How does an antibody grip a surface that mixes opposite charges with small nonpolar patches? This site on a DUF3263 domain-containing protein from Actinoalloteichus sets acidic side chains near arginines, among prolines, a leucine and a histidine. A binder must compensate charged groups for the water it displaces while also fitting the hydrocarbon between them.

The target sequence is: MTTAWPPDDPEEQVAAVRFATSWWRYPGSLEQAARERYGVTGARFWQGINSLITERHVMAALPNECNRLLRLRDRRRVARTRRRGGYRDCG

The starting antibody Fv is: VH: EVQLVESGGGLVQPGGSLRLSCAASGYTISNYYINWVRQAPGKGLEWVGDILPSLDHTNYNQNFKDRFTISRDKSKNTAYLQMNSLRAEDTAVYYCARIKRIFFGINVIAYWGQGTLVTVSS VL: DIQMTQSPSSLSASVGDRVTITCRASESVLDNGIDRLNWFQQKPGKAPKLLIYSASNLHSGVPSRFSGSGSGTDFTLTISSLQPEDFATYYCHQTSLTPDAFGQGTKVEIK

Every structure and binding effect here comes from computational prediction, not measurement. Binder residues are marked HC (heavy chain) or LC (light chain), numbered sequentially along each chain; unmarked residues are the target's. Each variant is compared with the parent, the best design so far.

Initially, HC Asp50 and LC Asp100 form salt bridges with Arg56, against which HC Tyr33 rests. HC CDR2 covers Pro10 and His57, HC CDR3 hydrogen-bonds to Glu55, and LC CDR1 reaches Arg73.

Q: How would HC Phe104Trp/LC Thr95Lys change the interaction with the target?

A: It is predicted to strengthen it, and this variant becomes the parent. In CDR3, HC Phe104 lay against Pro6, Ser51, Leu52 and Glu55; the larger indole keeps these and adds Gln13. LC Lys95 replaces a threonine without steady contacts and brings positive charge near Arg56, normally a liability. The binder also shifts, forming hydrogen bonds from HC Ser54 to Asp9 and LC Thr98 to Arg56. Broader packing may help, but neither edit can be credited alone.

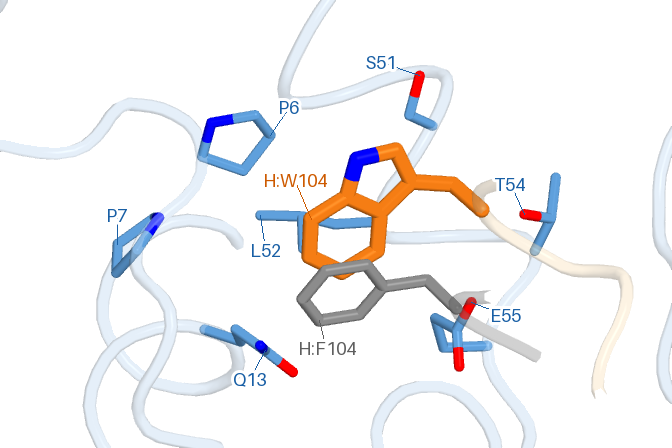
HC Phe104Trp beside Pro6, Gln13, Ser51, Leu52 and Glu55, with the old side chain gray, the new one orange and target residues blue. Each close-up shows one of several predicted models, with close polar atoms joined by dashes; the discussion ignores those that don't recur across predictions.

Q: How is the thermodynamic favourability of binding affected by HC Ser54Gly/HC Gly105Arg?

A: It is predicted to fall steeply, and no reliable binding arrangement emerges. In the parent, HC Ser54 touches Pro10 and bonds to Asp9, while the HC Gly105 backbone bonds to Glu55. Arginine might seem a natural partner for glutamate, but its bulk may not fit this turn. Losing the serine could also contribute.

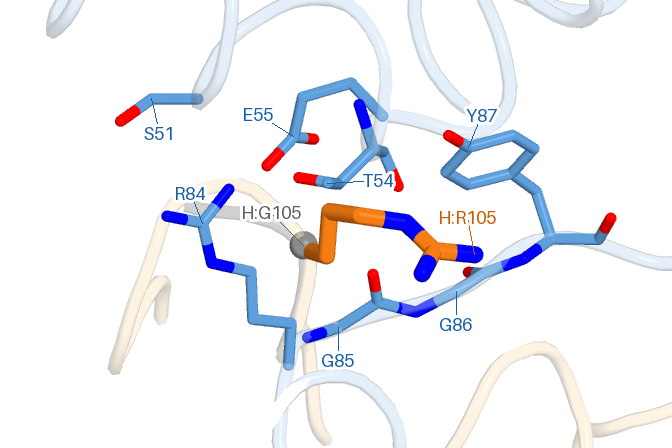
HC Gly105Arg overlaid on the parent's pose, near Ser51, Thr54 and Glu55.

Q: In the computational model, does HC Ser54Pro/HC Trp104Phe tighten or loosen the complex?

A: It loosens it greatly, leaving the binder's placement uncertain. Phenylalanine already occupied HC 104 in the starting design, so suspicion falls more on the proline. It removes the hydroxyl of HC Ser54, which met Asp9, and restricts the backbone of a loop fitted against Pro10.

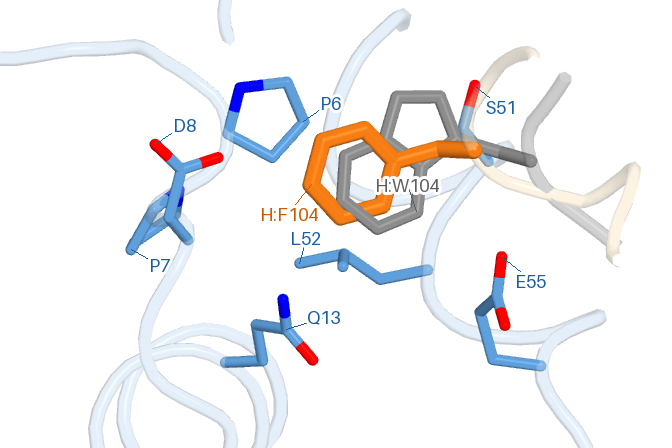
HC Trp104Phe beside Pro6, Gln13, Ser51, Leu52 and Glu55.

Q: Should HC Leu52Lys/HC Leu55Thr be considered a gain-of-binding variant?

A: No, predicted binding drops sharply, without a trustworthy model of the complex. Both CDR2 leucines cover Pro10 and His57, and HC Leu55 also touches Glu11. Making one charged and the other short and polar probably spoils a shared nonpolar patch.

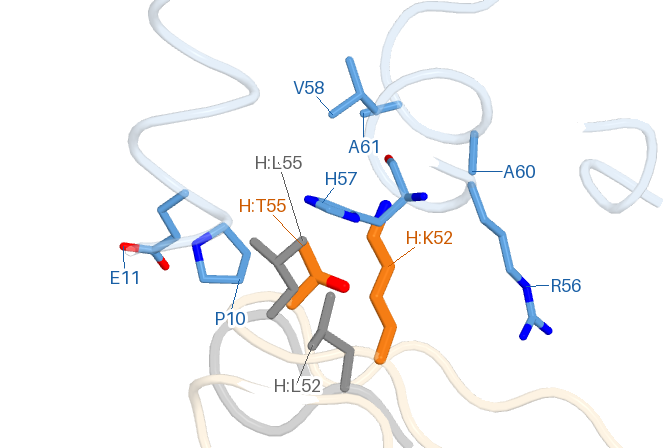
HC Leu52Lys/HC Leu55Thr overlaid on the parent's pose, near Pro10, Glu11, Arg56 and His57.

Q: Is binding lost with HC Leu55Ile/HC Trp104Asn?

A: Yes, predicted binding declines severely, and the model finds no convincing fit. Asparagine cannot match the indole's broad surface across Pro6, Gln13 and Leu52, which seems the likelier problem. Isoleucine stays hydrophobic but branches nearer the backbone, so it too might sit poorly against Pro10 and His57.

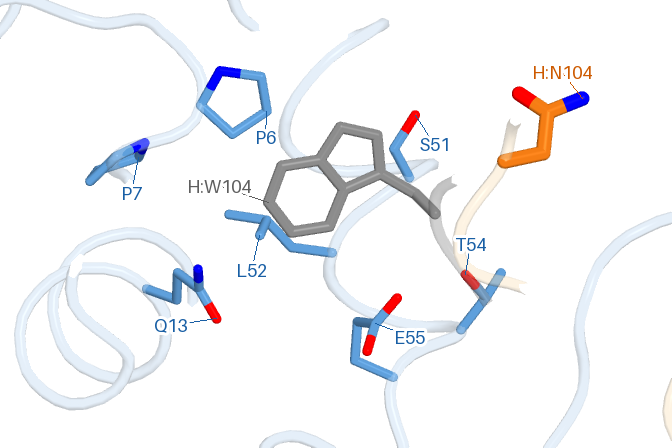
HC Trp104Asn overlaid on the parent's pose, near Pro6, Gln13, Ser51 and Leu52.

Q: Is HC Phe103Ser/LC Pro99Thr likely to gain or lose affinity for the target?

A: It is predicted to gain affinity and becomes the parent. HC Phe103 only grazed Glu55, and the serine makes no lasting contact. LC Pro99 had no steady partner, whereas LC Thr99 bonds to Arg56 through its backbone. As the binder repositions, the LC Ser96 and LC Leu97 backbones also engage Arg56, and HC His57 meets Ala60. The hydrogen bonds from HC Ser54 and LC Thr98 disappear. Removing proline may let LC CDR3 wrap around the arginine, although the edits are not tested separately.

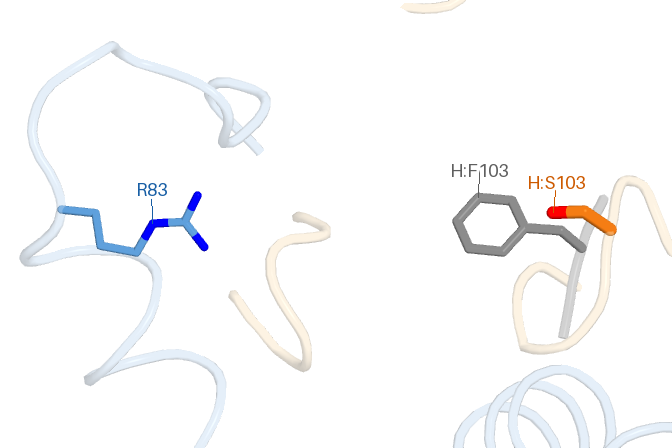
HC Phe103Ser, shown with Arg83.

Q: How would LC Asp31Tyr/LC Asn32Asp change the interaction with the target?

A: It is expected to strengthen it, so both edits are carried forward. In CDR1, LC Asp31 had no consistent contact, while the tyrosine rests on Thr54. LC Asn32 hydrogen-bonded to Arg73; the aspartate forms a salt bridge there and also touches Thr54. Added packing and charge pairing plausibly outweigh repulsion from nearby Asp74.

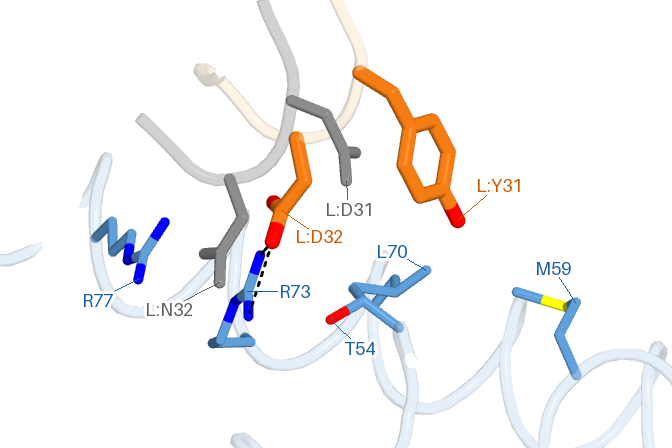
LC Asp31Tyr/LC Asn32Asp near Thr54, Leu70, Arg73 and Arg77.

Q: How is the thermodynamic favourability of binding affected by LC Leu30Ser/LC Leu97Phe?

A: It is essentially unaffected in the prediction, and the parent stays. Neither residue at LC 30 engages the target steadily. LC Phe97 keeps the leucine's Met59 contact and backbone bond to Arg56, and extends to Thr54. LC Asp32 gains a salt bridge with Arg77, but LC Tyr31 leaves Thr54, so gains and losses may cancel.

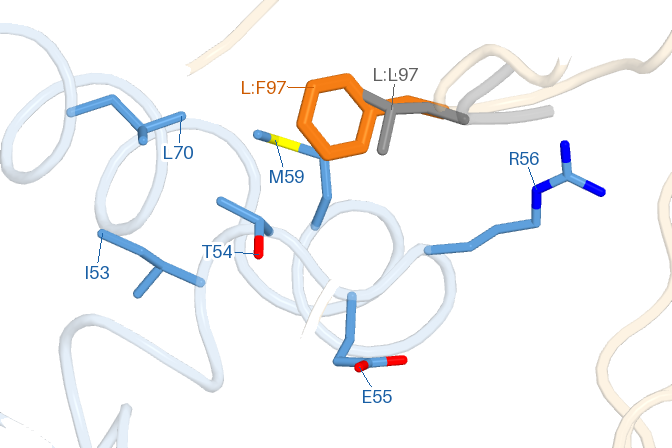
LC Leu97Phe beside Thr54, Arg56 and Met59.

Q: In the computational model, does HC Tyr33Phe/LC Tyr31Asn tighten or loosen the complex?

A: It loosens it. HC Phe33, in CDR1, lies against Arg56 and His57 just as the tyrosine does, and HC His57 newly touches the target's His57. LC Asn31, however, gives up the tyrosine's contact with Thr54. That lost packing is the more apparent explanation.

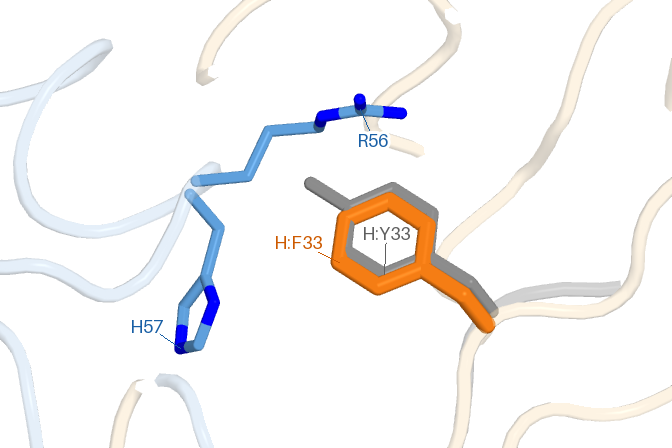
HC Tyr33Phe beside Arg56 and His57.

Q: Should LC Asp35Asn/LC Leu97Phe be considered a gain-of-binding variant?

A: No, the predicted effect is neutral, and the edits are dropped. LC 35 has no stable target contact, charged or uncharged. LC Phe97 again adds Thr54 to its Met59 and Arg56 contacts while LC Tyr31 loses Thr54. The repeated exchange suggests that the two rings compete for one small surface.

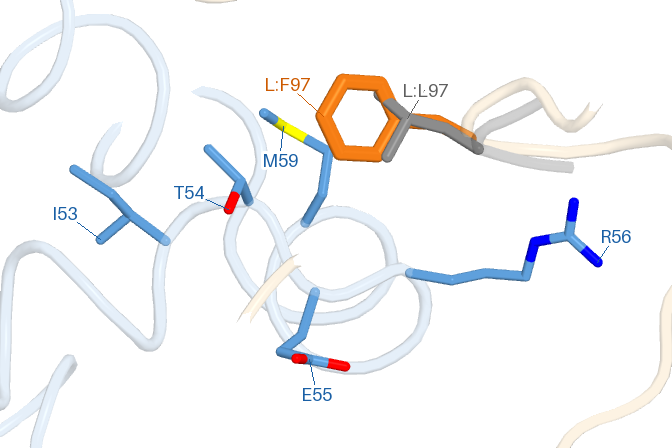
LC Leu97Phe near Thr54, Glu55, Arg56 and Met59.

Q: Is binding lost with HC Tyr33Phe/HC Val108Leu?

A: No, predicted binding is preserved, though the parent is not replaced. HC Phe33 retains the packing on Arg56 and His57, and HC 108 makes no regular contact before or after. The HC Tyr33 hydroxyl therefore looks dispensable, which points to LC Tyr31Asn as the cause of the earlier decline.

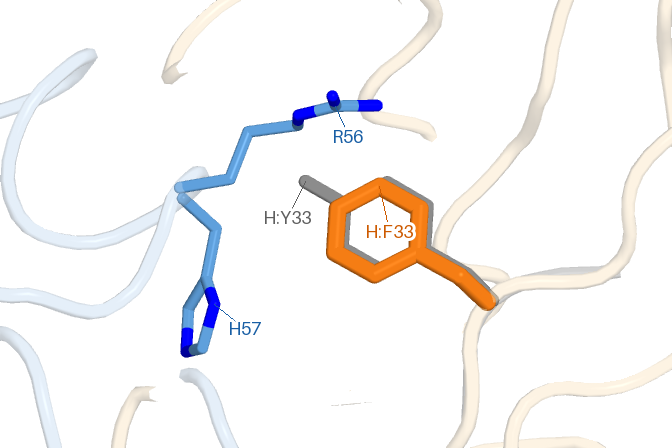
HC Tyr33Phe shown with Arg56 and His57.

Q: Is HC Gly105Asn/LC Thr98Ser likely to gain or lose affinity for the target?

A: It is predicted to lose affinity. HC Asn105 only brushes Thr54 and Glu55, forfeiting the glycine's backbone bond, and the parent's salt bridge between HC Arg101 and Glu55 also breaks. LC 98 stays marginal to Arg56, and a new bridge from LC Asp32 to Arg77 does not compensate. As with the arginine variant, a side chain at HC 105 may disturb the turn.

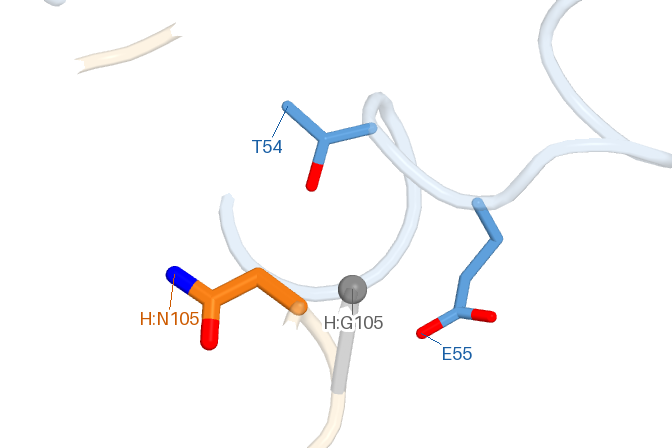
HC Gly105Asn beside Thr54 and Glu55.

Q: How would LC Asp32Glu/LC Asp100Leu change the interaction with the target?

A: It is predicted to weaken it drastically, with no dependable docked structure. Glutamate keeps the charge that pairs with Arg73, though on a longer arm. Leucine removes a carboxylate paired with Arg56, and leaving that enclosed arginine less compensated is probably the greater cost.

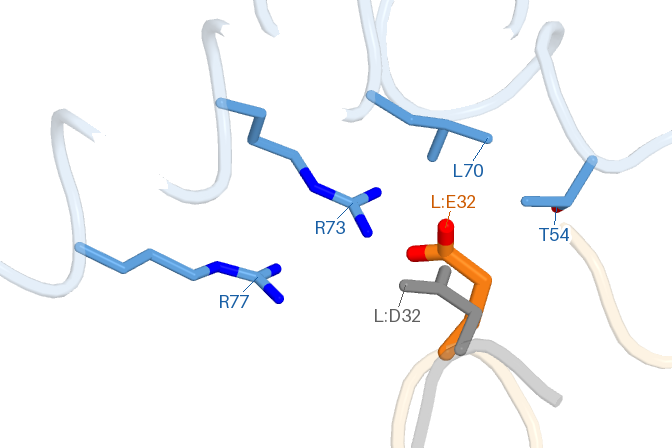
LC Asp32Glu overlaid on the parent's pose, near Thr54, Leu70, Arg73 and Arg77.

Q: How is the thermodynamic favourability of binding affected by HC Leu52Gln/LC Leu97Met?

A: It goes far down in the prediction. Yet HC Gln52 still touches Pro10 and His57, and LC Met97 keeps Met59 and Arg56 while adding Thr54. Only the packing of HC Asn31 on Pro10 is lost, so the contacts hardly explain the size of the drop. Burying a polar amide in place of leucine may be costly, consistent with the earlier lysine variant.

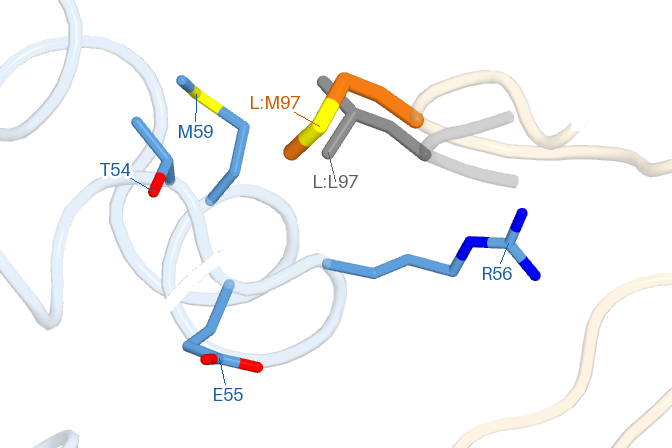
LC Leu97Met beside Thr54, Arg56 and Met59.

Q: In the computational model, does HC Trp104Phe/LC Asp32Asn tighten or loosen the complex?

A: Neither; modelled binding is about the same, and the parent stays. HC Phe104 trades Glu55 for Pro7. LC Asn32 swaps the Arg73 salt bridge for a hydrogen bond, escapes the Asp74 repulsion, and adds contacts with Leu70 and the Asn50 backbone. Elsewhere, contacts reshuffle: HC Arg101 releases Glu55, while HC Gly105 bonds to the Ser51 backbone. Both original residues seem acceptable here, so the earlier gains need not rest on HC Trp104 or LC Asp32.

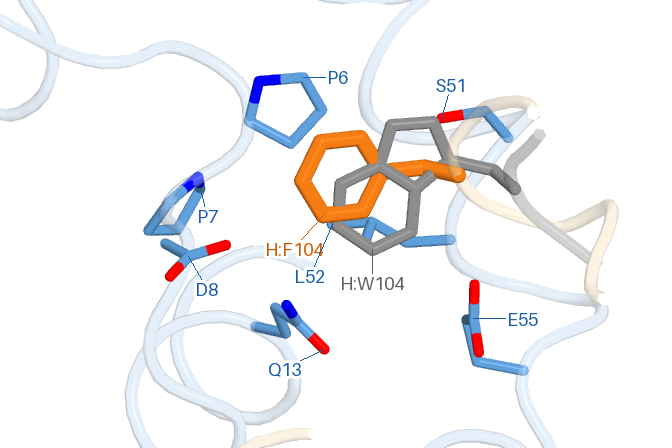
HC Trp104Phe beside Pro6, Pro7, Gln13, Ser51 and Leu52.

Q: Should HC Tyr33Met/HC Asp50Arg be considered a gain-of-binding variant?

A: No, the predicted loss is large, and the complex cannot be modelled with confidence. HC Asp50 pairs with Arg56, so arginine there would probably turn attraction into repulsion. Methionine also removes the flat ring lying against Arg56 and His57, and either change could matter.

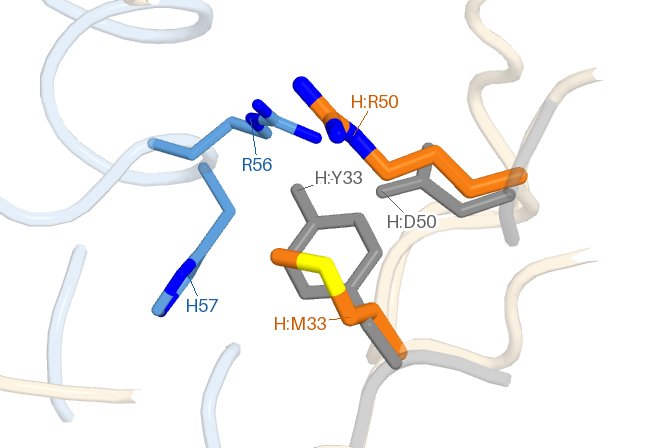
HC Tyr33Met/HC Asp50Arg overlaid on the parent's pose, near Arg56 and His57.

The best design overall carries HC Phe103Ser/HC Phe104Trp and LC Asp31Tyr/LC Asn32Asp/LC Thr95Lys/LC Pro99Thr. It is predicted to bind far better than the starting design, with moderate confidence in the modelled interface.

Its sequence is: VH: EVQLVESGGGLVQPGGSLRLSCAASGYTISNYYINWVRQAPGKGLEWVGDILPSLDHTNYNQNFKDRFTISRDKSKNTAYLQMNSLRAEDTAVYYCARIKRISWGINVIAYWGQGTLVTVSS VL: DIQMTQSPSSLSASVGDRVTITCRASESVLYDGIDRLNWFQQKPGKAPKLLIYSASNLHSGVPSRFSGSGSGTDFTLTISSLQPEDFATYYCHQKSLTTDAFGQGTKVEIK

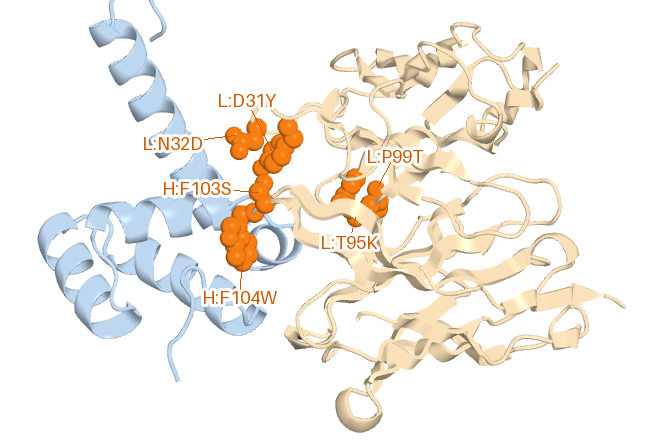
The final complex, with the target pale blue, the binder pale orange and side chains that differ from the start as orange spheres.

The predictions favor a binder that surrounds Arg56 with carboxylates at HC 50 and LC 100, an aromatic ring at HC 33, and backbone hydrogen bonds from LC 96, 97 and 99. They favor leucines at HC 52 and 55 over Pro10 and His57, serine at HC 54, tryptophan or phenylalanine at HC 104 against Pro6 and Leu52, and glycine at HC 105 beside Glu55. On the light chain, tyrosine at LC 31 suits Thr54, aspartate or asparagine at LC 32 suits Arg73, and leucine or phenylalanine at LC 97 suits Met59.

Since the edits come in pairs, individual causes remain inferences. The models nonetheless argue against removing or reversing the negative charges around Arg56, putting polar residues at HC 52, 55 or 104, replacing HC Ser54 with proline or glycine, or adding bulk at HC 105.